Student: The target is a bacterial SMC domain protein: MNDSSKNQLSKVMIKGFKSIEKCELELTSLNVFIGCNGSGKSNFINFFQMVRQILAKNFQSYVSKQGGPDALLYFGRKRTRQLQAEISFINSGYCFALEPTHDNRMMFTNESYCNDSDSHCIAKGHFESKVPTGIKTPIDPLIVSEIKK

The starting binder is a nanobody: EVQLLESGGGLVQAGDSLRLSCAASGRTDDTYAMGWFRQAPGKEREFVAAISRLGDSTYYADSVKGRFTISRDNAKNTVYLQMNSLKPEDTAIYYCAATPLFYALRKGKESSVDYWGQGTQVTVSS

Predicted complex (target, then binder):
């Protein structure tokens, strides 16, 4: 049996993103809805859309189109200094932390990934993800599933 | 920029309990996943326990499961390791570890640890 077909989302942690002050969820299947009703569902979709743009190396354009760091941070940068996230799958993990800069961009203060073959703390102080394009993560299928299109 | 300081080690008898603390200082506004590793004389450092950034998830090495409990108090930036039913085999230097990625600690991957403490000695005599 091919175990790669079972590398499903197992945990999501989001802190400081839009209306989410903090949320840590452990999941048993991809069919489980994440977060709180009413205020959280669209923000979960928006979160995974942001992660898709991060991994596609298109993050700064995404930040600009969203209206800058204050549009992404929980109650803006005066309230929230850092956006943090961890996404765990059965066989891999990905995390990052983002801070606003004076020139209205979002900078990675850390970014890390890990799977069974590789384990890497990637970098600090960069503006586009340094995750190699060959690293397998099932984020794209999850994002398509959550968008309902 | 994060400094980790372990405390609570010492010499105890087999069967005793001991509680280790790891206080984080420096640039601590980030929530880190935290863990404990230990190194016995002449052996490689091994994973003991990990706790997620917010404290909702924990993971233990099989050799300590049921005897050790990891917990955290994020208001104090401190993580604890409660060690019960100690055995001579638990004798080691215990190191606090911090990384953003809980998954990496759960897999025991030392290369993914961003910050290490200096260690605290635990000695269990029979």
């Amino acid at each position: 049996m091919n175990d790669s077909s079972k590398n499903q989302l197992s945990k999501v942690m989001i802190k400081g993103f839009k209306s989410i002050e903090k949320c840590e969820l452990e999941l048993t299947s991809l069919n489980v809805f994440i977060g709180c009703n009413g205020s959280g569902k669209s923000n979960f979709i928006n979160f995974f859309q942001m992660v898709r743009q991060i991994l596609a190396k298109n993050f700064q354009s995404y930040v600009s189109k969203q209206g800058g760091p204050d549009a992404l941070l929980y109650f803006g940068r005066k309230r929230t200094r850092q956006l943090q996230a961890e996404i765990s799958f059965i066989n891999s993990g990905y995390c990052f932390a983002l801070e606003p800069t004076h020139d209205n961009r979002m900078m990675f203060t850390n970014e890390s990934y890990c799977n069974d073959s590789d384990s890497h703390c990637i970098a600090k102080g960069h503006f586009e993800s340094k995750v190699p394009t060959g690293i397998k993560t099932p984020i794209d299928p999850l994002i398509v599933s959550e968008i309902k299109k | 920029e994060v400094q980790l300081l372990e405390s609570g080690g010492g010499l105890v008898q087999a069967g005793d309990s001991l509680r280790l603390s790891c206080a984080a200082s420096g640039r601590t506004d980030d929530t880190y996943a935290m863990g404990w590793f230990r190194q016995a004389p002449g052996k490689e450092r091994e994973f003991v326990a990990a706790i997620s950034r917010l404290g909702d998830s924990t993971y233990y090495a099989d050799s300590v499961k049921g005897r050790f409990t990891i917990s955290r108090d994020n208001a104090k930036n401190t993580v604890y390791l409660q060690m019960n039913s100690l055995k001579p085999e638990d004798t080691a230097i215990y190191y606090c570890a911090a990384t953003p990625l809980f998954y990496a600690l759960r897999k025991g991957k030392e290369s993914s640890v961003d910050y290490w403490g200096q260690g605290t000695q635990v000695t269990v005599s029979s």

With each chain numbered sequentially, how does the binder sit?

Tutor: It lies across the target's strands. In CDR2, Arg53 and Leu54 rest against target Met13. In CDR3, Leu101 covers the area around target Cys95 and Cys114, while Tyr103 reaches the target's Asn91 loop. CDR1 makes polar contacts with target Gln82 and Glu99. All structures and binding effects here are computed, not measured.

Student: What happens on changing aspartate 30 to isoleucine and serine 112 to alanine?

Tutor: This variant is expected to be a stronger binder and becomes the template for further changes. Ile30 trades a hydrogen bond to target Gln82 for packing against Gln84, and removes a negative charge near target Glu99. That may help, though it cannot be separated from the CDR3 change, where Ala112 loses a faint contact with target His120.

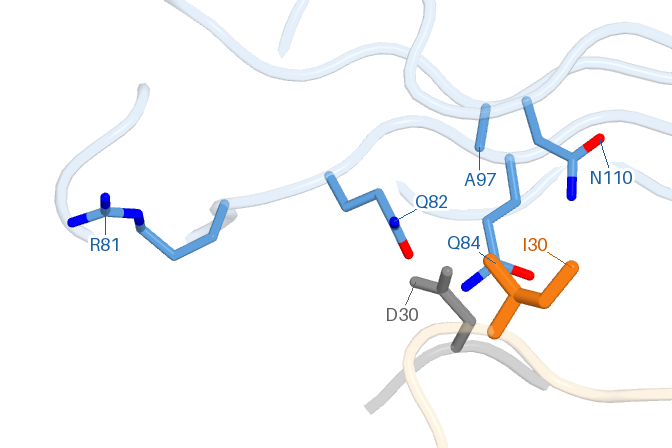
Aspartate 30 (gray) to isoleucine (orange), with target Arg81, Gln82, Gln84, Ala97 and Asn110 in blue. Throughout, dashed lines are the polar contacts of just the one model drawn; the text counts only contacts that most of the models share.

Student: What about isoleucine 30 to serine with serine 57 to tyrosine?

Tutor: The pair is predicted to be strongly deleterious, and no reliable pose emerges. In the template, Ile30 lies against target Gln84, and Ser57 hydrogen-bonds to target Lys11 and Glu26. Tyrosine may be too bulky for that polar spot, but either change could be responsible.

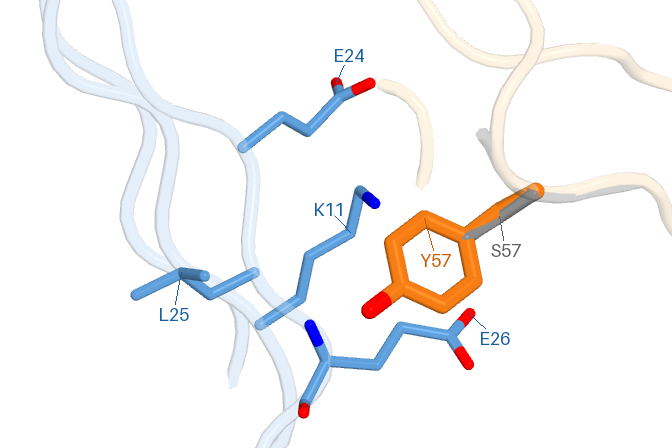
Serine 57 to tyrosine, laid onto the template's pose, near target Lys11, Glu24 and Glu26.

Student: And arginine 53 to tryptophan, proline 100 to glycine, alanine 104 to proline and alanine 112 to asparagine?

Tutor: Together they are expected to reduce affinity sharply. The binder cannot be placed with confidence, so its new contacts are unknown. Pro100 and Ala104 sit by target Cys95 and Cys114 in the template. Removing one proline and adding another might reshape CDR3, though no single change can be blamed.

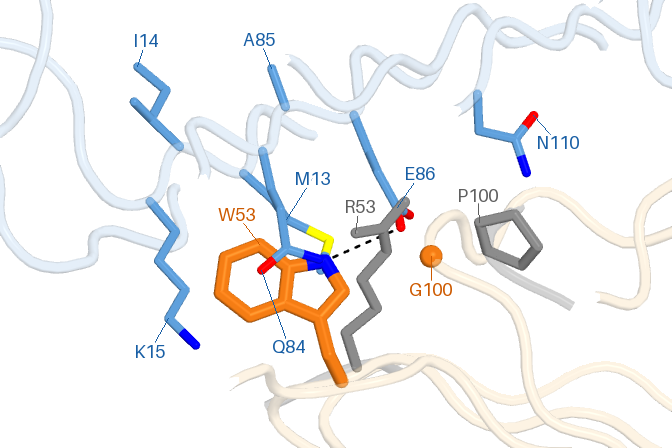
Arginine 53 to tryptophan and proline 100 to glycine, near target Met13, Gln84, Glu86 and Asn110.

Student: How about threonine 31 to aspartate, serine 52 to threonine, tyrosine 103 to leucine and serine 111 to glutamate?

Tutor: This is expected to be a much weaker binder, with no trustworthy pose. The template's Thr31 hydrogen-bonds to target Lys15, its Ser52 to target Glu24, and its Tyr103 to target Asn91 and Asp116. Contacts in every CDR are at risk, which leaves the cause unclear.

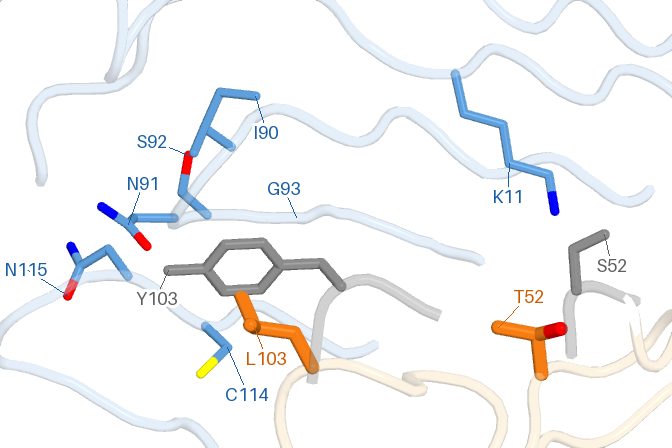
Tyrosine 103 to leucine and serine 52 to threonine, near target Lys11, Asn91, Ser92 and Cys114.

Student: What does tyrosine 103 to histidine do alone?

Tutor: It is predicted to be severely deleterious, leaving the pose unresolved. Besides its hydrogen bonds, Tyr103 spreads over target Asn91, Ser92, Gly93, Cys114 and Asn115. Histidine's smaller, more polar ring probably cannot cover that surface, where glycine leaves the backbone exposed.

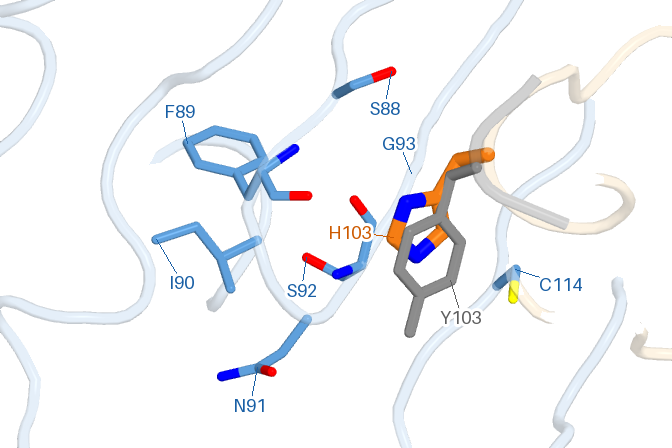
Tyrosine 103 to histidine, near target Asn91, Ser92, Gly93 and Cys114.

Student: And arginine 53 to tryptophan alone?

Tutor: That is expected to enhance affinity greatly, and the variant becomes the template. Arg53 touches target Met13, hydrogen-bonds to Gln84 and forms a salt bridge with Glu86. Trp53 gives up the charge but still hydrogen-bonds to Glu86, while lying across target Met13, Lys15, Gln84, Ala85 and Glu86. A broad ring spanning these strands appears more valuable than the salt bridge. The earlier variant containing Trp53 therefore probably suffers from its accompanying changes.

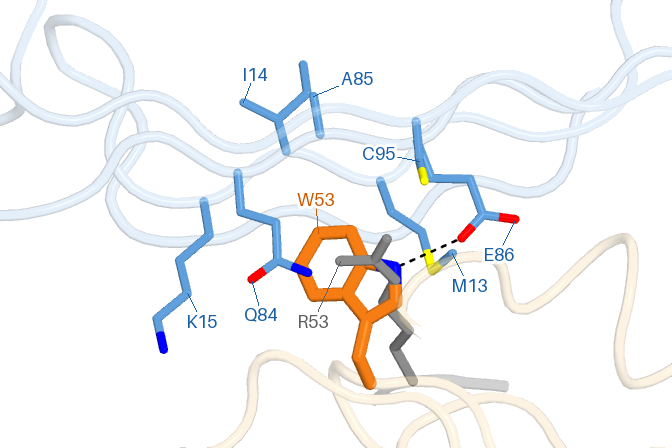
Arginine 53 to tryptophan, near target Met13, Lys15, Gln84, Ala85 and Glu86.

Student: What comes of isoleucine 30 to aspartate with tyrosine 103 to tryptophan?

Tutor: The pair is predicted to be neutral, so the template stays. Ile30 has no lasting contact in this template, whereas Asp30 forms a salt bridge with target Lys15. Trp103 covers tyrosine's patch and extends to target Ser88, Asn115 and Asp116. A larger aromatic seems to fit, although losses elsewhere, including binder Asp56's contacts with target Glu24, may offset the gains.

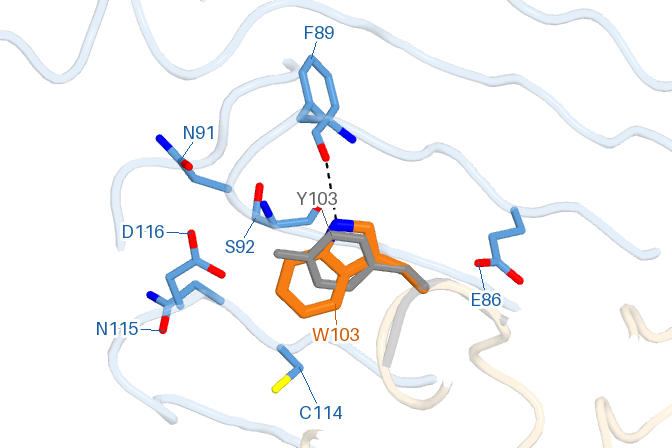
Tyrosine 103 to tryptophan, near target Phe89, Asn91, Ser92, Cys114 and Asp116.

Student: Suppose the changes are leucine 54 to isoleucine, aspartate 56 to glycine, leucine 101 to asparagine and tyrosine 103 to tryptophan?

Tutor: A far weaker binder is expected. Leu101 normally nestles among target Gly93, Tyr94, Cys95, Tyr113 and Cys114, but Asn101 only grazes Cys114 and Ser119. The binder shifts, and its Trp53 leaves target Met13. Putting a polar amide on a largely nonpolar patch is a plausible cause, though it is not isolated here.

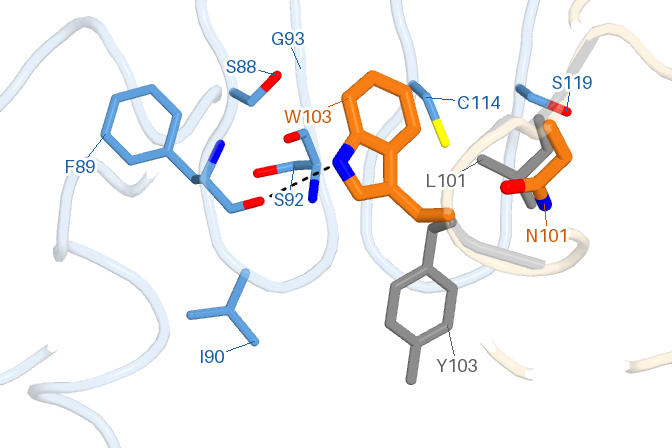
Tyrosine 103 to tryptophan and leucine 101 to asparagine, with the template laid onto the new pose, near target Ser92, Gly93, Cys114 and Ser119.

Student: What about threonine 31 to tryptophan, aspartate 56 to arginine, serine 111 to arginine and tyrosine 115 to threonine?

Tutor: These are expected to reduce affinity. Trp31 gains packing against target Lys15 and Lys22, and Arg56 removes a like-charge pairing with target Glu24, while binder positions 111 and 115 hardly engage. However, Trp53 loses target Glu86 and Leu54 loses target Met13, which may outweigh those gains.

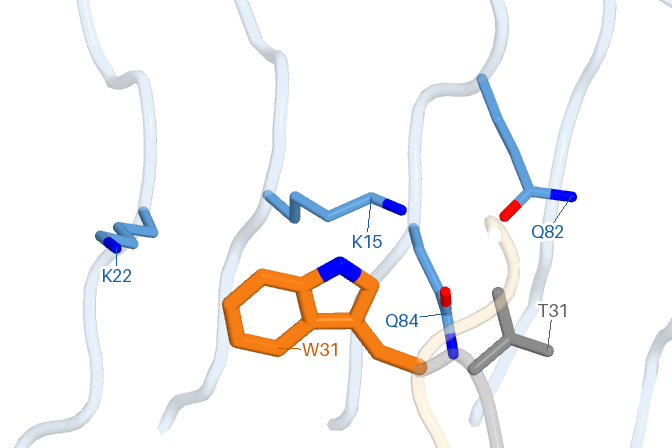
Threonine 31 to tryptophan, near target Lys15, Lys22, Gln82 and Gln84.

Student: How does proline 100 to phenylalanine fare?

Tutor: It is predicted to be deleterious. Phe100 keeps proline's contact with target Asn110 and adds Ala97, but again Trp53 parts from target Glu86 and Leu54 from target Met13. In this template, making room for the ring seems to unsettle CDR2.

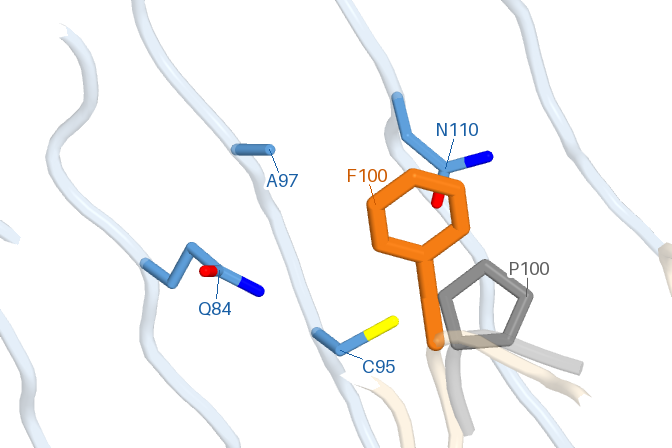
Proline 100 to phenylalanine, near target Gln84, Cys95, Ala97 and Asn110.

Student: And leucine 54 to isoleucine?

Tutor: Affinity is expected to stay about the same, and the template keeps leucine. Ile54 holds on to target Met13 and Glu24 while losing Lys15 and Lys22, suggesting that these lysine contacts matter little.

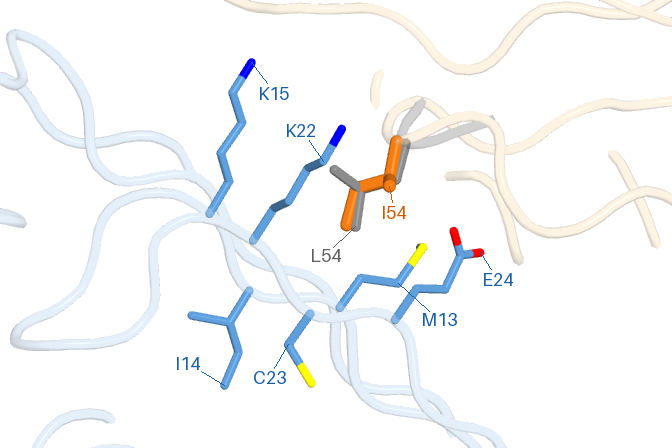
Leucine 54 to isoleucine, near target Met13, Lys15, Lys22 and Glu24.

Student: What does aspartate 29 to lysine do?

Tutor: The change is predicted to be neutral and is not kept. Asp29 only brushes target Gln82, whereas Lys29 forms a salt bridge with target Glu99. A charge pair at the rim may gain little over contact with water.

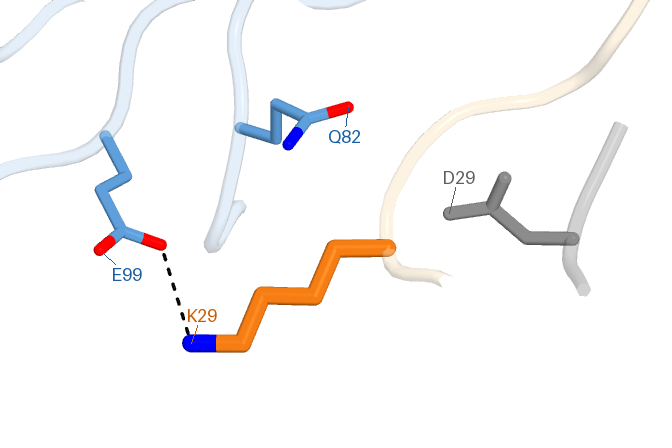
Aspartate 29 to lysine, with the template laid onto the new pose, near target Gln82 and Glu99.

Student: What about proline 100 to phenylalanine with tyrosine 103 to tryptophan?

Tutor: This variant is expected to be a weaker binder. Trp103 adds packing against target Ser88 and Asn115, but Phe100 reaches only target Asn110, as proline does. Meanwhile Leu101 loses target Tyr113, and Asp56 loses its backbone hydrogen bond to target Glu24. The added bulk may disturb more than it contributes.

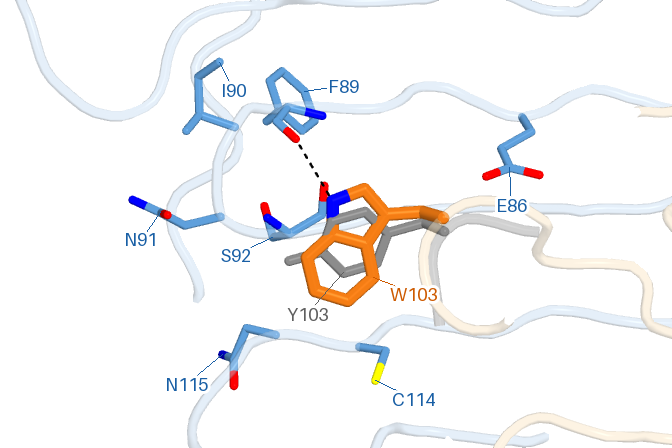
Tyrosine 103 to tryptophan, near target Glu86, Phe89, Asn91, Ser92 and Asn115.

Student: And serine 111 to glycine?

Tutor: No real change in affinity is predicted, so the template stands. Ser111 has no stable partner and Gly111 merely skims target Ser119, consistent with a peripheral part of CDR3.

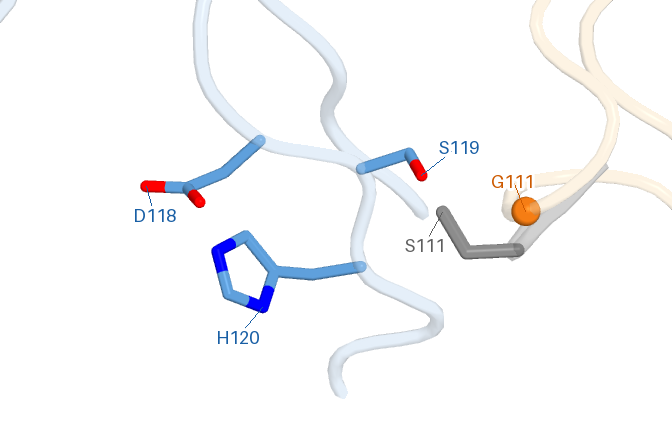
Serine 111 to glycine, near target Asp118, Ser119 and His120.

Student: How about leucine 101 to isoleucine?

Tutor: It is predicted to be neutral, and leucine stays. Ile101 touches less of the target but retains Gly93, Cys95 and Tyr113. Hydrophobic cover over the middle of this patch appears sufficient.

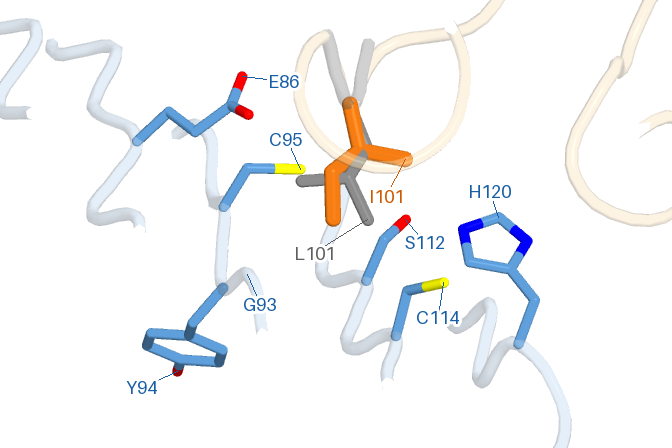
Leucine 101 to isoleucine, near target Glu86, Gly93, Tyr94, Cys95 and Cys114.

Student: What happens with isoleucine 30 to aspartate, aspartate 56 to glycine, proline 100 to phenylalanine and tyrosine 103 to tryptophan?

Tutor: The combination is predicted to be beneficial and becomes the template. Phe100 now settles against target Gln84, Cys95, Phe96, Ala97 and Ser112 as well as Asn110. Unlike the disengaged Ile30, Asp30 hydrogen-bonds to target Gln82, Thr109 and Asn110. Gly56 keeps the backbone hydrogen bond to target Glu24 without a repelling charge, and Trp103 bonds to the backbone of target Phe89 and Ser92.

Since Phe100 is predicted to be deleterious alone or with just Trp103, Asp30 or Gly56 may help its ring settle. The credit belongs to the combination.

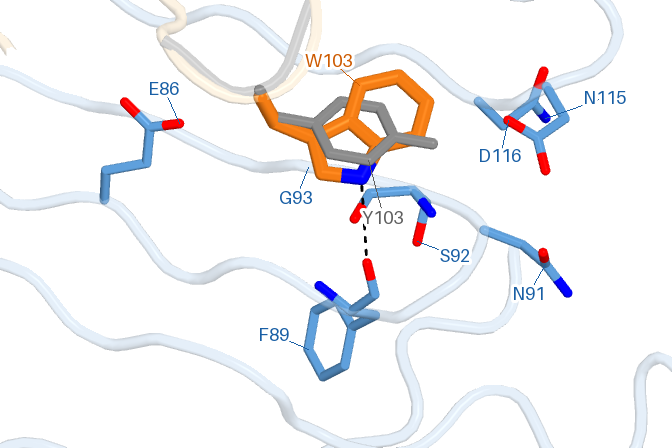
Tyrosine 103 to tryptophan, near target Phe89, Asn91, Ser92, Gly93 and Asp116.

Student: Which design is best overall?

Tutor: That variant, which is expected to be a much stronger binder than the start: EVQLLESGGGLVQAGDSLRLSCAASGRTDDTYAMGWFRQAPGKEREFVAAISWLGGSTYYADSVKGRFTISRDNAKNTVYLQMNSLKPEDTAIYYCAATFLFWALRKGKESAVDYWGQGTQVTVSS

It carries Trp53, Gly56, Phe100, Trp103 and Ala112, with the original Asp30 restored, and its interface is modelled with confidence.

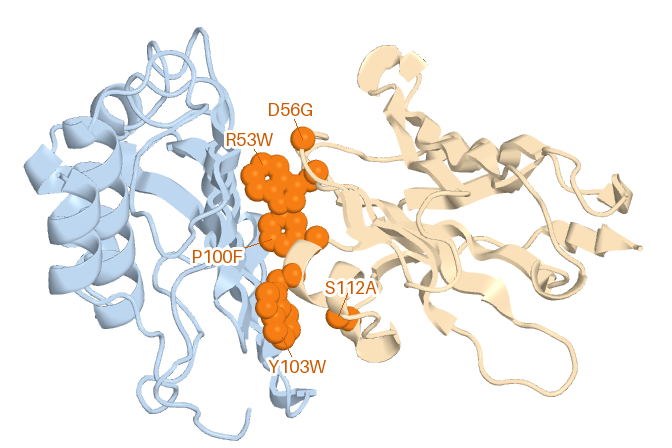
The final complex, with the target pale blue, the binder pale orange and side chains that differ from the start as orange spheres.

Student: What does this target want from a binder?

Tutor: The predictions favor broad packing across its strands, edged with hydrogen bonds. On the binder, that means tryptophan at 53 between target Met13 and Glu86, leucine or isoleucine at 54 and 101, and tyrosine or tryptophan at 103 beside the target's Asn91 loop. Phe100 is favored only in company with Asp30, Gly56 and Trp103, and an extra salt bridge at the rim offers little. The predictions argue against histidine at 103, against bulk that pulls CDR2 off target Met13 and Glu86, and, less certainly, against leucine at 103 or a polar side chain at 101.